Scientist: The target is MlaB, the anti-anti-sigma factor of the ABC phospholipid uptake system in Shewanellaceae.

Target sequence: MASFNEHANQCNLSGRLSATEVKSLWSQRTQILSSDIQQLNLSRLEFADSAGVAFLLELLAIQRTLNPNFKLVAPAAQLEKLIALYDLEKFFESKGDA

Starting minibinder: NEEEEEEEEMSEEEREEKLREYKREKRALKEMIESMAEEFEEAKRRLGGEDPEELERLEENFLMTVSVLESMIRAIERKIEELLSS

Predicted structure:
């Protein structure tokens, strides 16, 4: 299960984001993040597969139409492996980039 | 040649499960692209010629995202091919 918790202009995503979660979340993807969210923090996302990574990229694209400086930040170790595997580092901010 | 094969000790059951996972992920990526394309076509109709700068931004985001998803699909297809030929 994936959980989105917003606080101020940041959102924390926790849990799992796989093809299963993506399928249930897809229809509402434009409504998941409030329009003023500037960062989606991924440090508590314990697992993602290829569908999960793709979903994050779609959220990035959607939110940037509202907030051009929106960022996906702090991917955890498991997600970093997928990011490297697919050569997607340019779409994410590392934990130390704050 | 034969030295490279020594690294793999995947059972038939593990291979079949991995194939199912890759196929599920590939299908999800294709469905995302289809949904994004439908929504982009709808946005083109809604905006028409009234806001060409907004339409251009939407198109750029759509094409970039689809291009990345298609690249991920190709990578998954290569992994499937490797499993089928091992």
């Amino acid at each position: 299960m994936a959980s989105f918790n917003e606080h101020a202009n940041q959102c924390n995503l926790s849990g799992r984001l796989s093809a299963t979660e993506v399928k249930s979340l897809w229809s509402q993807r434009t409504q998941i993040l409030s329009s003023d969210i500037q960062q989606l923090n991924l440090s508590r996302l314990e697992f993602a597969d290829s569908a999960g990574v793709a979903f994050l990229l779609e959220l990035l694209a959607i939110q940037r139409t509202l907030n051009p400086n929106f960022k996906l930040v702090a991917p955890a170790a498991q997600l970093e492996k997928l990011i490297a595997l697919y050569d997607l580092e340019k779409f994410f901010e590392s934990k130390g980039d704050a | 040649n034969e030295e490279e094969e020594e690294e793999e000790e995947m059972s038939e059951e593990e291979r079949e499960e991995k194939l199912r996972e890759y196929k599920r992920e590939k299908r999800a990526l294709k469905e995302m692209i289809e949904s994004m394309a439908e929504e982009f076509e709808e946005a083109k109709r809604r905006l028409g010629g009234e806001d060409p700068e907004e339409l251009e931004r939407l198109e750029e985001n759509f094409l970039m995202t689809v291009s990345v998803l298609e690249s991920m699909i190709r990578a998954i297809e290569r992994k499937i091919e490797e499993l089928l030929s091992s």

Colleague: All structures and effects here come from a structural model, so they are likely but unverified predictions.

Scientist: Binder Asn61 grazes target Ala61, and binder Ile76 grazes target Ser50 and Tyr86. Is predicted binding lower or higher after Asn61Asp with Ile76Met?

Colleague: Lower, so the starting design remains the current lead. The model cannot place this variant reliably, and such faint original contacts don't explain why.

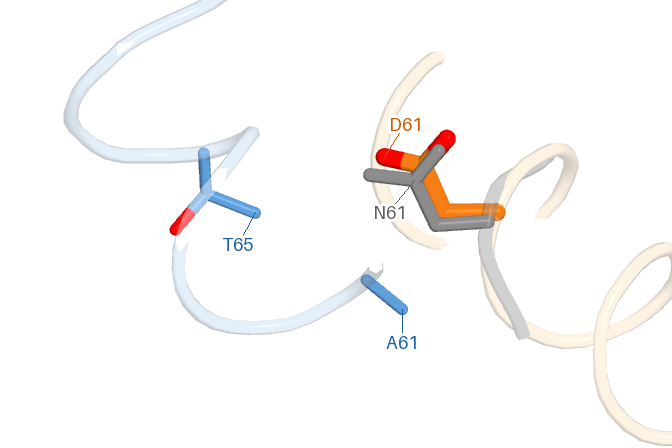
Asn61Asp overlaid on the earlier pose near target Ala61 and Thr65, with the old side chain gray, the new orange and target residues blue. In every panel, a dashed line is a polar contact in that particular model; the description keeps to bonds found in a majority of the models.

Scientist: Binder Glu25 hydrogen-bonds to target Ser50 beside the similarly charged Asp49, while binder Glu31 has no steady contact. Can I order Glu25Arg with Glu31Gln without worrying about losing binding?

Colleague: No, binding likely drops, and the pose becomes uncertain. Arginine complements Asp49's charge but may fit poorly against Ser50, though either change could be responsible.

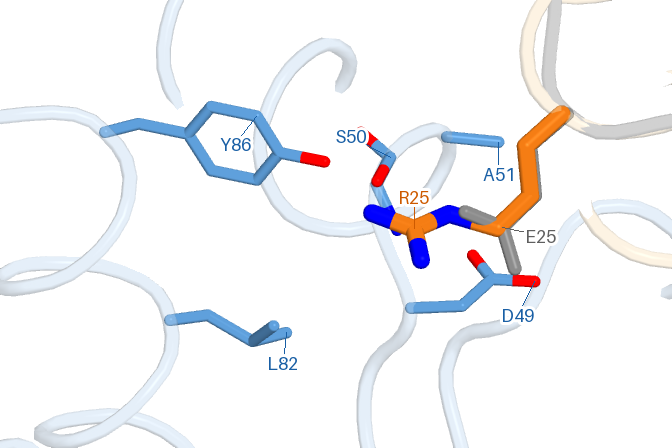
Glu25Arg overlaid on the earlier pose near target Asp49 and Ser50.

Scientist: Binder Ser35 touches and hydrogen-bonds to target Trp26. Might you tell me if Ser35Phe makes a weaker binder?

Colleague: It is predicted to be stronger, in fact, and becomes the current lead. Phe35 rests against target Lys23 and Trp26, probably burying more nonpolar surface. The pose shifts: binder Leu29 reaches target Tyr86, and binder Glu39 trades its salt bridge with target Arg29 for contact with Trp26.

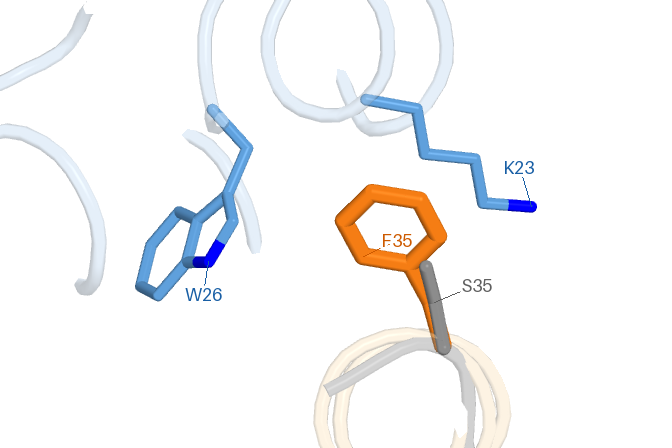
Ser35Phe beside target Lys23 and Trp26, with the old binder overlaid on the new pose.

Scientist: Binder Glu25 still hydrogen-bonds to target Ser50, and binder Ala28 makes no lasting contact. Does Glu25His with Ala28Glu sacrifice binding strength?

Colleague: No, predicted strength improves, and both carry forward. His25 keeps the hydrogen bond, and binder Asn61 gains one to target Glu58. Glu28 lands near target Asp49, normally an unfavorable pairing. Histidine may suit Ser50 better, but neither change can be credited alone.

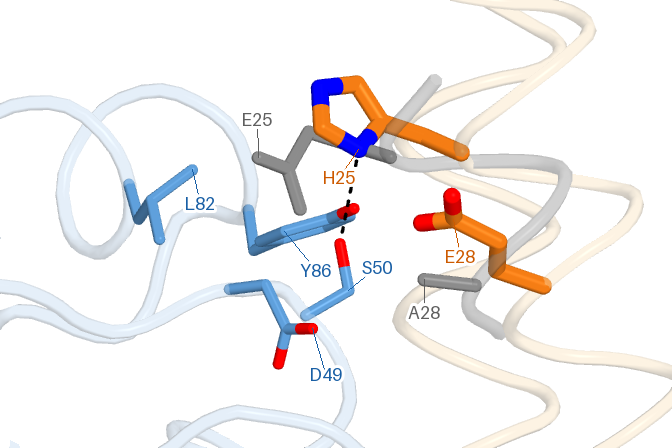
Glu25His and Ala28Glu near target Asp49, Ser50 and Tyr86.

Scientist: Binder Lys23 has no regular contact with the target. Should Lys23Arg be avoided?

Colleague: Not necessarily; it's predicted to be neutral. Arginine keeps the charge and also stays clear of the target. The current lead retains lysine.

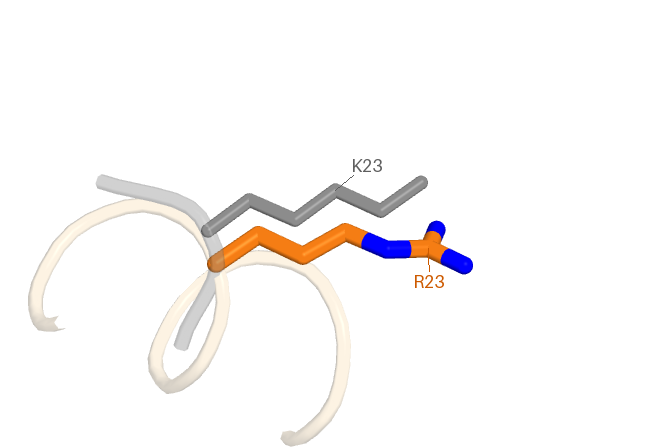
Lys23Arg, with no target residue close enough to show.

Scientist: Binder Phe35 lies against target Lys23 and Trp26. Does Phe35Tyr weaken or strengthen the association?

Colleague: It weakens it in the model, so phenylalanine stays. Tyr35 hydrogen-bonds to the backbone of Lys23 but loses Trp26. Accommodating the hydroxyl may draw the ring away from a more valuable contact.

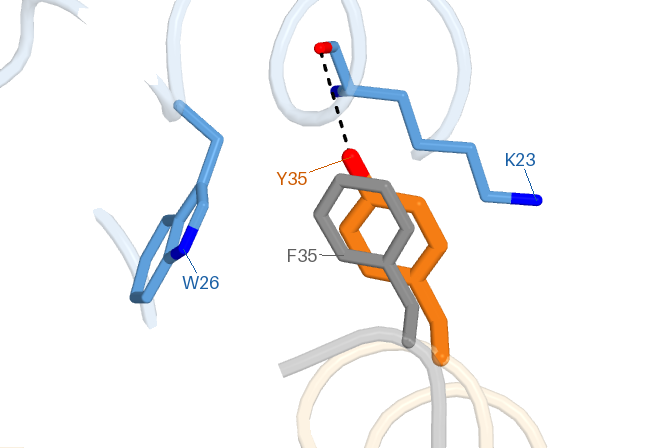
Phe35Tyr beside target Lys23 and Trp26.

Scientist: Binder Val68 touches target Leu57, and binder Met72 touches target Val53, Tyr86 and Leu88. Is binding lower or higher after Val68Ala with Met72Arg?

Colleague: Far lower, by prediction, with no dependable pose. Alanine shortens one hydrophobic side chain while arginine brings charge into a greasy patch; either could do the damage.

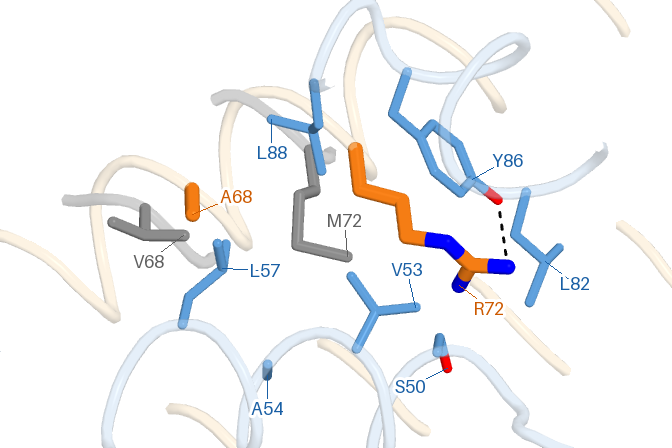
Val68Ala and Met72Arg near target Val53, Leu57, Tyr86 and Leu88.

Scientist: Binder Ala75 touches target Tyr86. Can I order Ala75Gly without losing binding?

Colleague: Yes, binding is expected to hold steady, though the current lead keeps alanine. Glycine loses Tyr86, and binder Arg78 loses a salt bridge to target Asp87. New hydrogen bonds from binder Glu28 to target Ser50 may compensate.

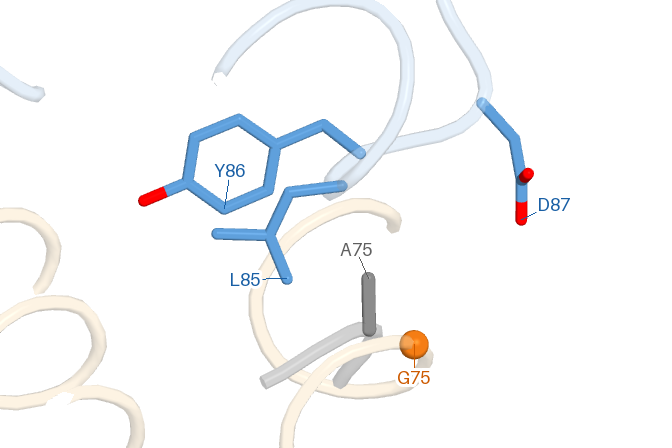
Ala75Gly near target Leu85, Tyr86 and Asp87.

Scientist: Binder Glu39 leans on target Trp26. I was wondering whether Glu39Leu makes this a weaker binder.

Colleague: Yes, a much weaker one in the prediction, so glutamate stays. Leu39 still touches Trp26, while the hydrogen bond from binder Asn61 to target Glu58 disappears. These contacts don't explain so large a drop.

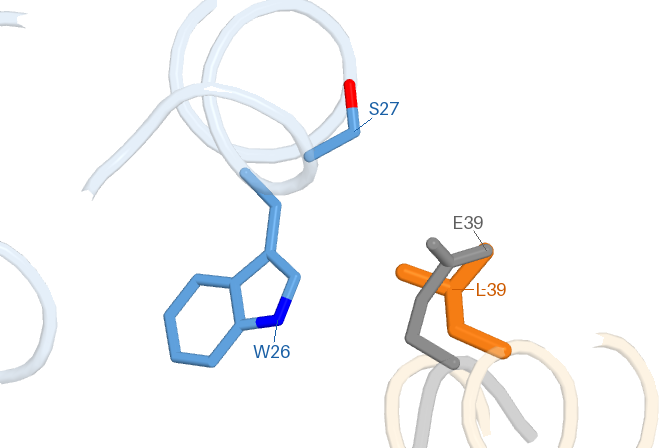
Glu39Leu beside target Trp26 and Ser27.

Scientist: Binder Leu29 meets target Ser50 and Tyr86, and binder Phe35 meets target Lys23 and Trp26. Does Leu29Asp with Phe35Tyr sacrifice strength?

Colleague: Yes, a great deal of predicted strength. Asp29 hydrogen-bonds to Ser50 and Tyr86, but binder His25 loses its bond to Ser50, and Tyr35 again misses Trp26. The drop exceeds that of Phe35Tyr alone, suggesting that the new bonds don't repay burying a charge.

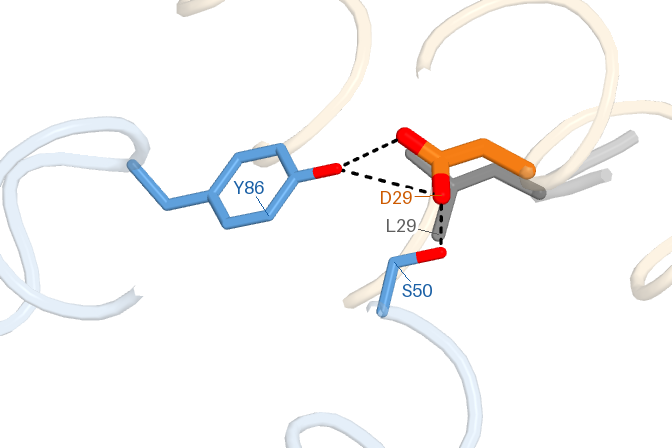
Leu29Asp beside target Ser50 and Tyr86.

Scientist: Binder Thr65 hydrogen-bonds to target Glu58, and binder Ala75 touches target Tyr86. Should Thr65Ser with Ala75Thr be avoided?

Colleague: No, the pair boosts predicted binding and joins the current lead. Both contacts persist, although binder Asn61 loses its bond to Glu58. Threonine might cover Tyr86 more fully, or serine might meet Glu58 more easily; this design can't separate them.

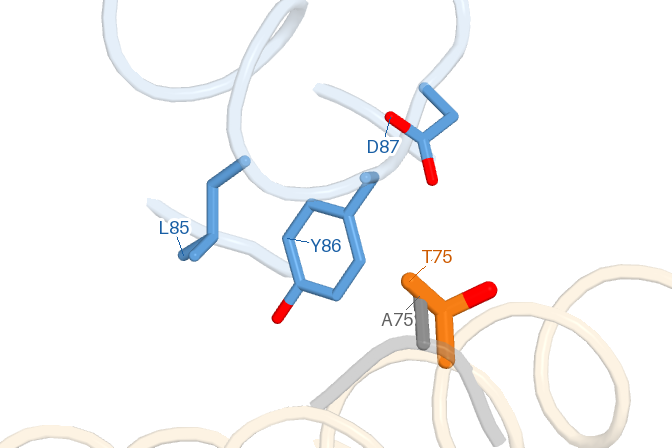
Ala75Thr near target Leu85, Tyr86 and Asp87.

Scientist: Binder Met32 contacts target Val22 and Ala51, and binder Met36 contacts target Trp26. Does Met32Lys with Met36Arg weaken or strengthen the association?

Colleague: It weakens it sharply in the model, which finds no convincing arrangement. Placing positive charges against this largely nonpolar surface is probably costly, though each change's share is unknown.

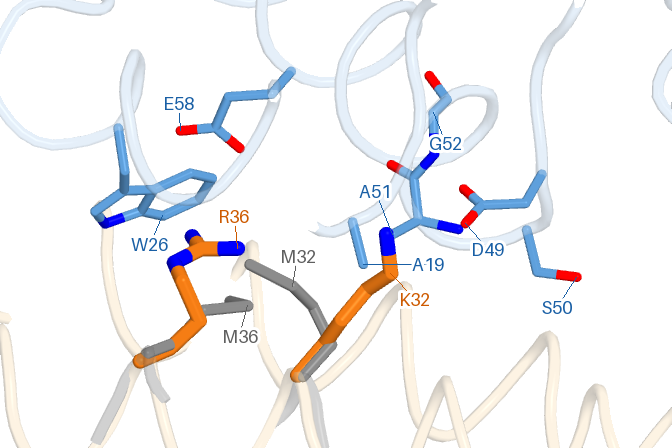
Met32Lys and Met36Arg overlaid on the earlier pose near target Trp26, Ala51 and Glu58.

Scientist: Starting again from binder Met32, against target Val22 and Ala51, is binding lower or higher after Met32His?

Colleague: Higher, as predicted, making this the current lead. His32 keeps Ala51 and exchanges Val22 for Trp26. Elsewhere, binder His25 reaches target Leu85, and binder Glu28 hydrogen-bonds to target Ser50. A compact, usually uncharged ring may suit the tryptophan better than a flexible chain.

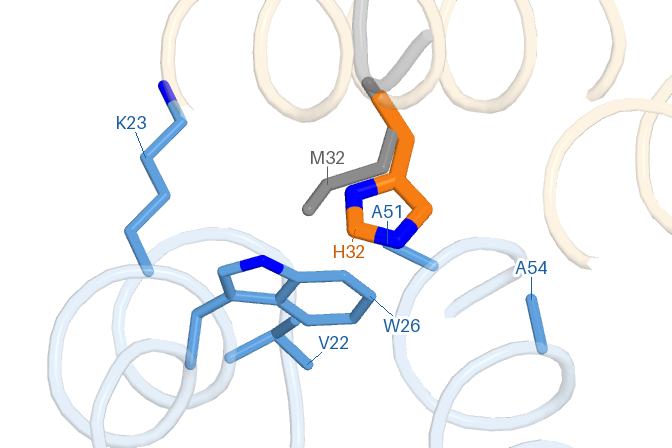
Met32His near target Val22, Trp26 and Ala51.

Scientist: Binder Met72 now sits against target Val53, Ala54 and Tyr86. Can I order Met72Leu without worry?

Colleague: Yes, predicted binding holds steady, but methionine stays. Leu72 touches target Tyr86 and Leu88, and binder Val68 regains target Leu57. One set of hydrophobic contacts seems to replace another.

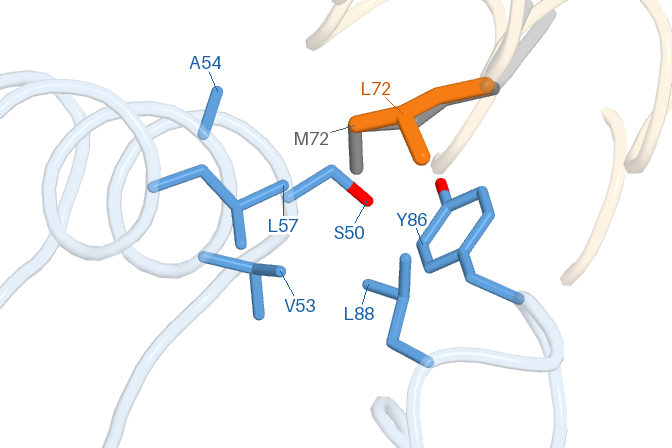
Met72Leu near target Val53, Ala54, Tyr86 and Leu88.

Scientist: Binder Glu54 has no steady target partner. Would Glu54Ala, together with Met72Leu at that same patch, make a weaker binder?

Colleague: Not weaker, just equivalent in the model, and neither is adopted. The binder's new Ala54 makes no contact either, while Leu72 meets target Ala54, Leu57, Tyr86 and Leu88. The patch again appears to accept leucine.

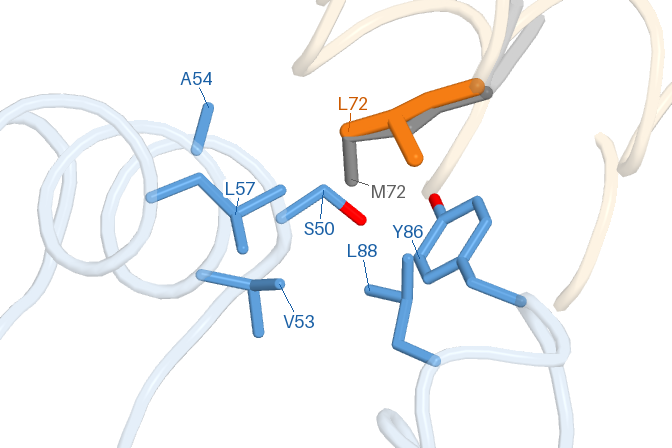
Met72Leu near target Ala54, Leu57, Tyr86 and Leu88.

Scientist: Binder Leu84 makes no consistent target contact. Does Leu84Glu sacrifice binding strength?

Colleague: No, predicted strength is preserved, presumably because glutamate also lies outside the interface. The current lead is unchanged.

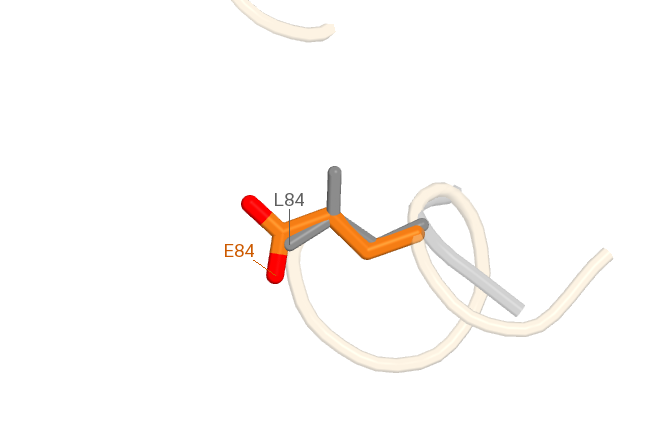
Leu84Glu, with no target residue near enough to draw.

Scientist: Which design comes out best overall?

Colleague: The one carrying Glu25His, Ala28Glu, Met32His, Ser35Phe, Thr65Ser and Ala75Thr. It is predicted to bind far better than the start, with a confidently modelled interface.

Final sequence: NEEEEEEEEMSEEEREEKLREYKRHKRELKEHIEFMAEEFEEAKRRLGGEDPEELERLEENFLMSVSVLESMIRTIERKIEELLSS

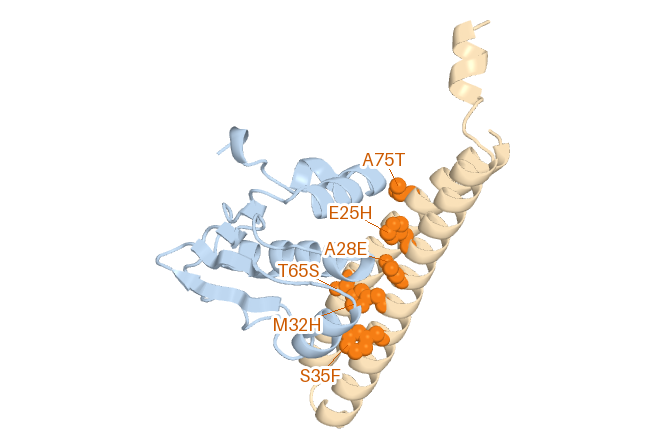
The final complex, with the target pale blue, the binder pale orange and the changed side chains as orange spheres.

Scientist: What does this target want from a binder?

Colleague: The predictions favor surrounding target Trp26 with the binder's second helix: phenylalanine at 35, histidine at 32, and the original Met36 and Glu39. Target Tyr86 and its nonpolar neighbors favor leucine at binder position 29 and methionine or leucine at 72, with Thr75 alongside. Polar partners complete the interface: binder His25 and Glu28 for target Ser50, and binder Ser65 for target Glu58, though each arrived in a paired change.

The predictions disfavor tyrosine at binder position 35 and leucine at 39. They also caution against charged replacements at 29, 32, 36 and 72, although those appear only in combinations. An added hydrogen bond is not necessarily worth a lost nonpolar contact, and the changes at positions 23, 54 and 84, away from the target, make little difference.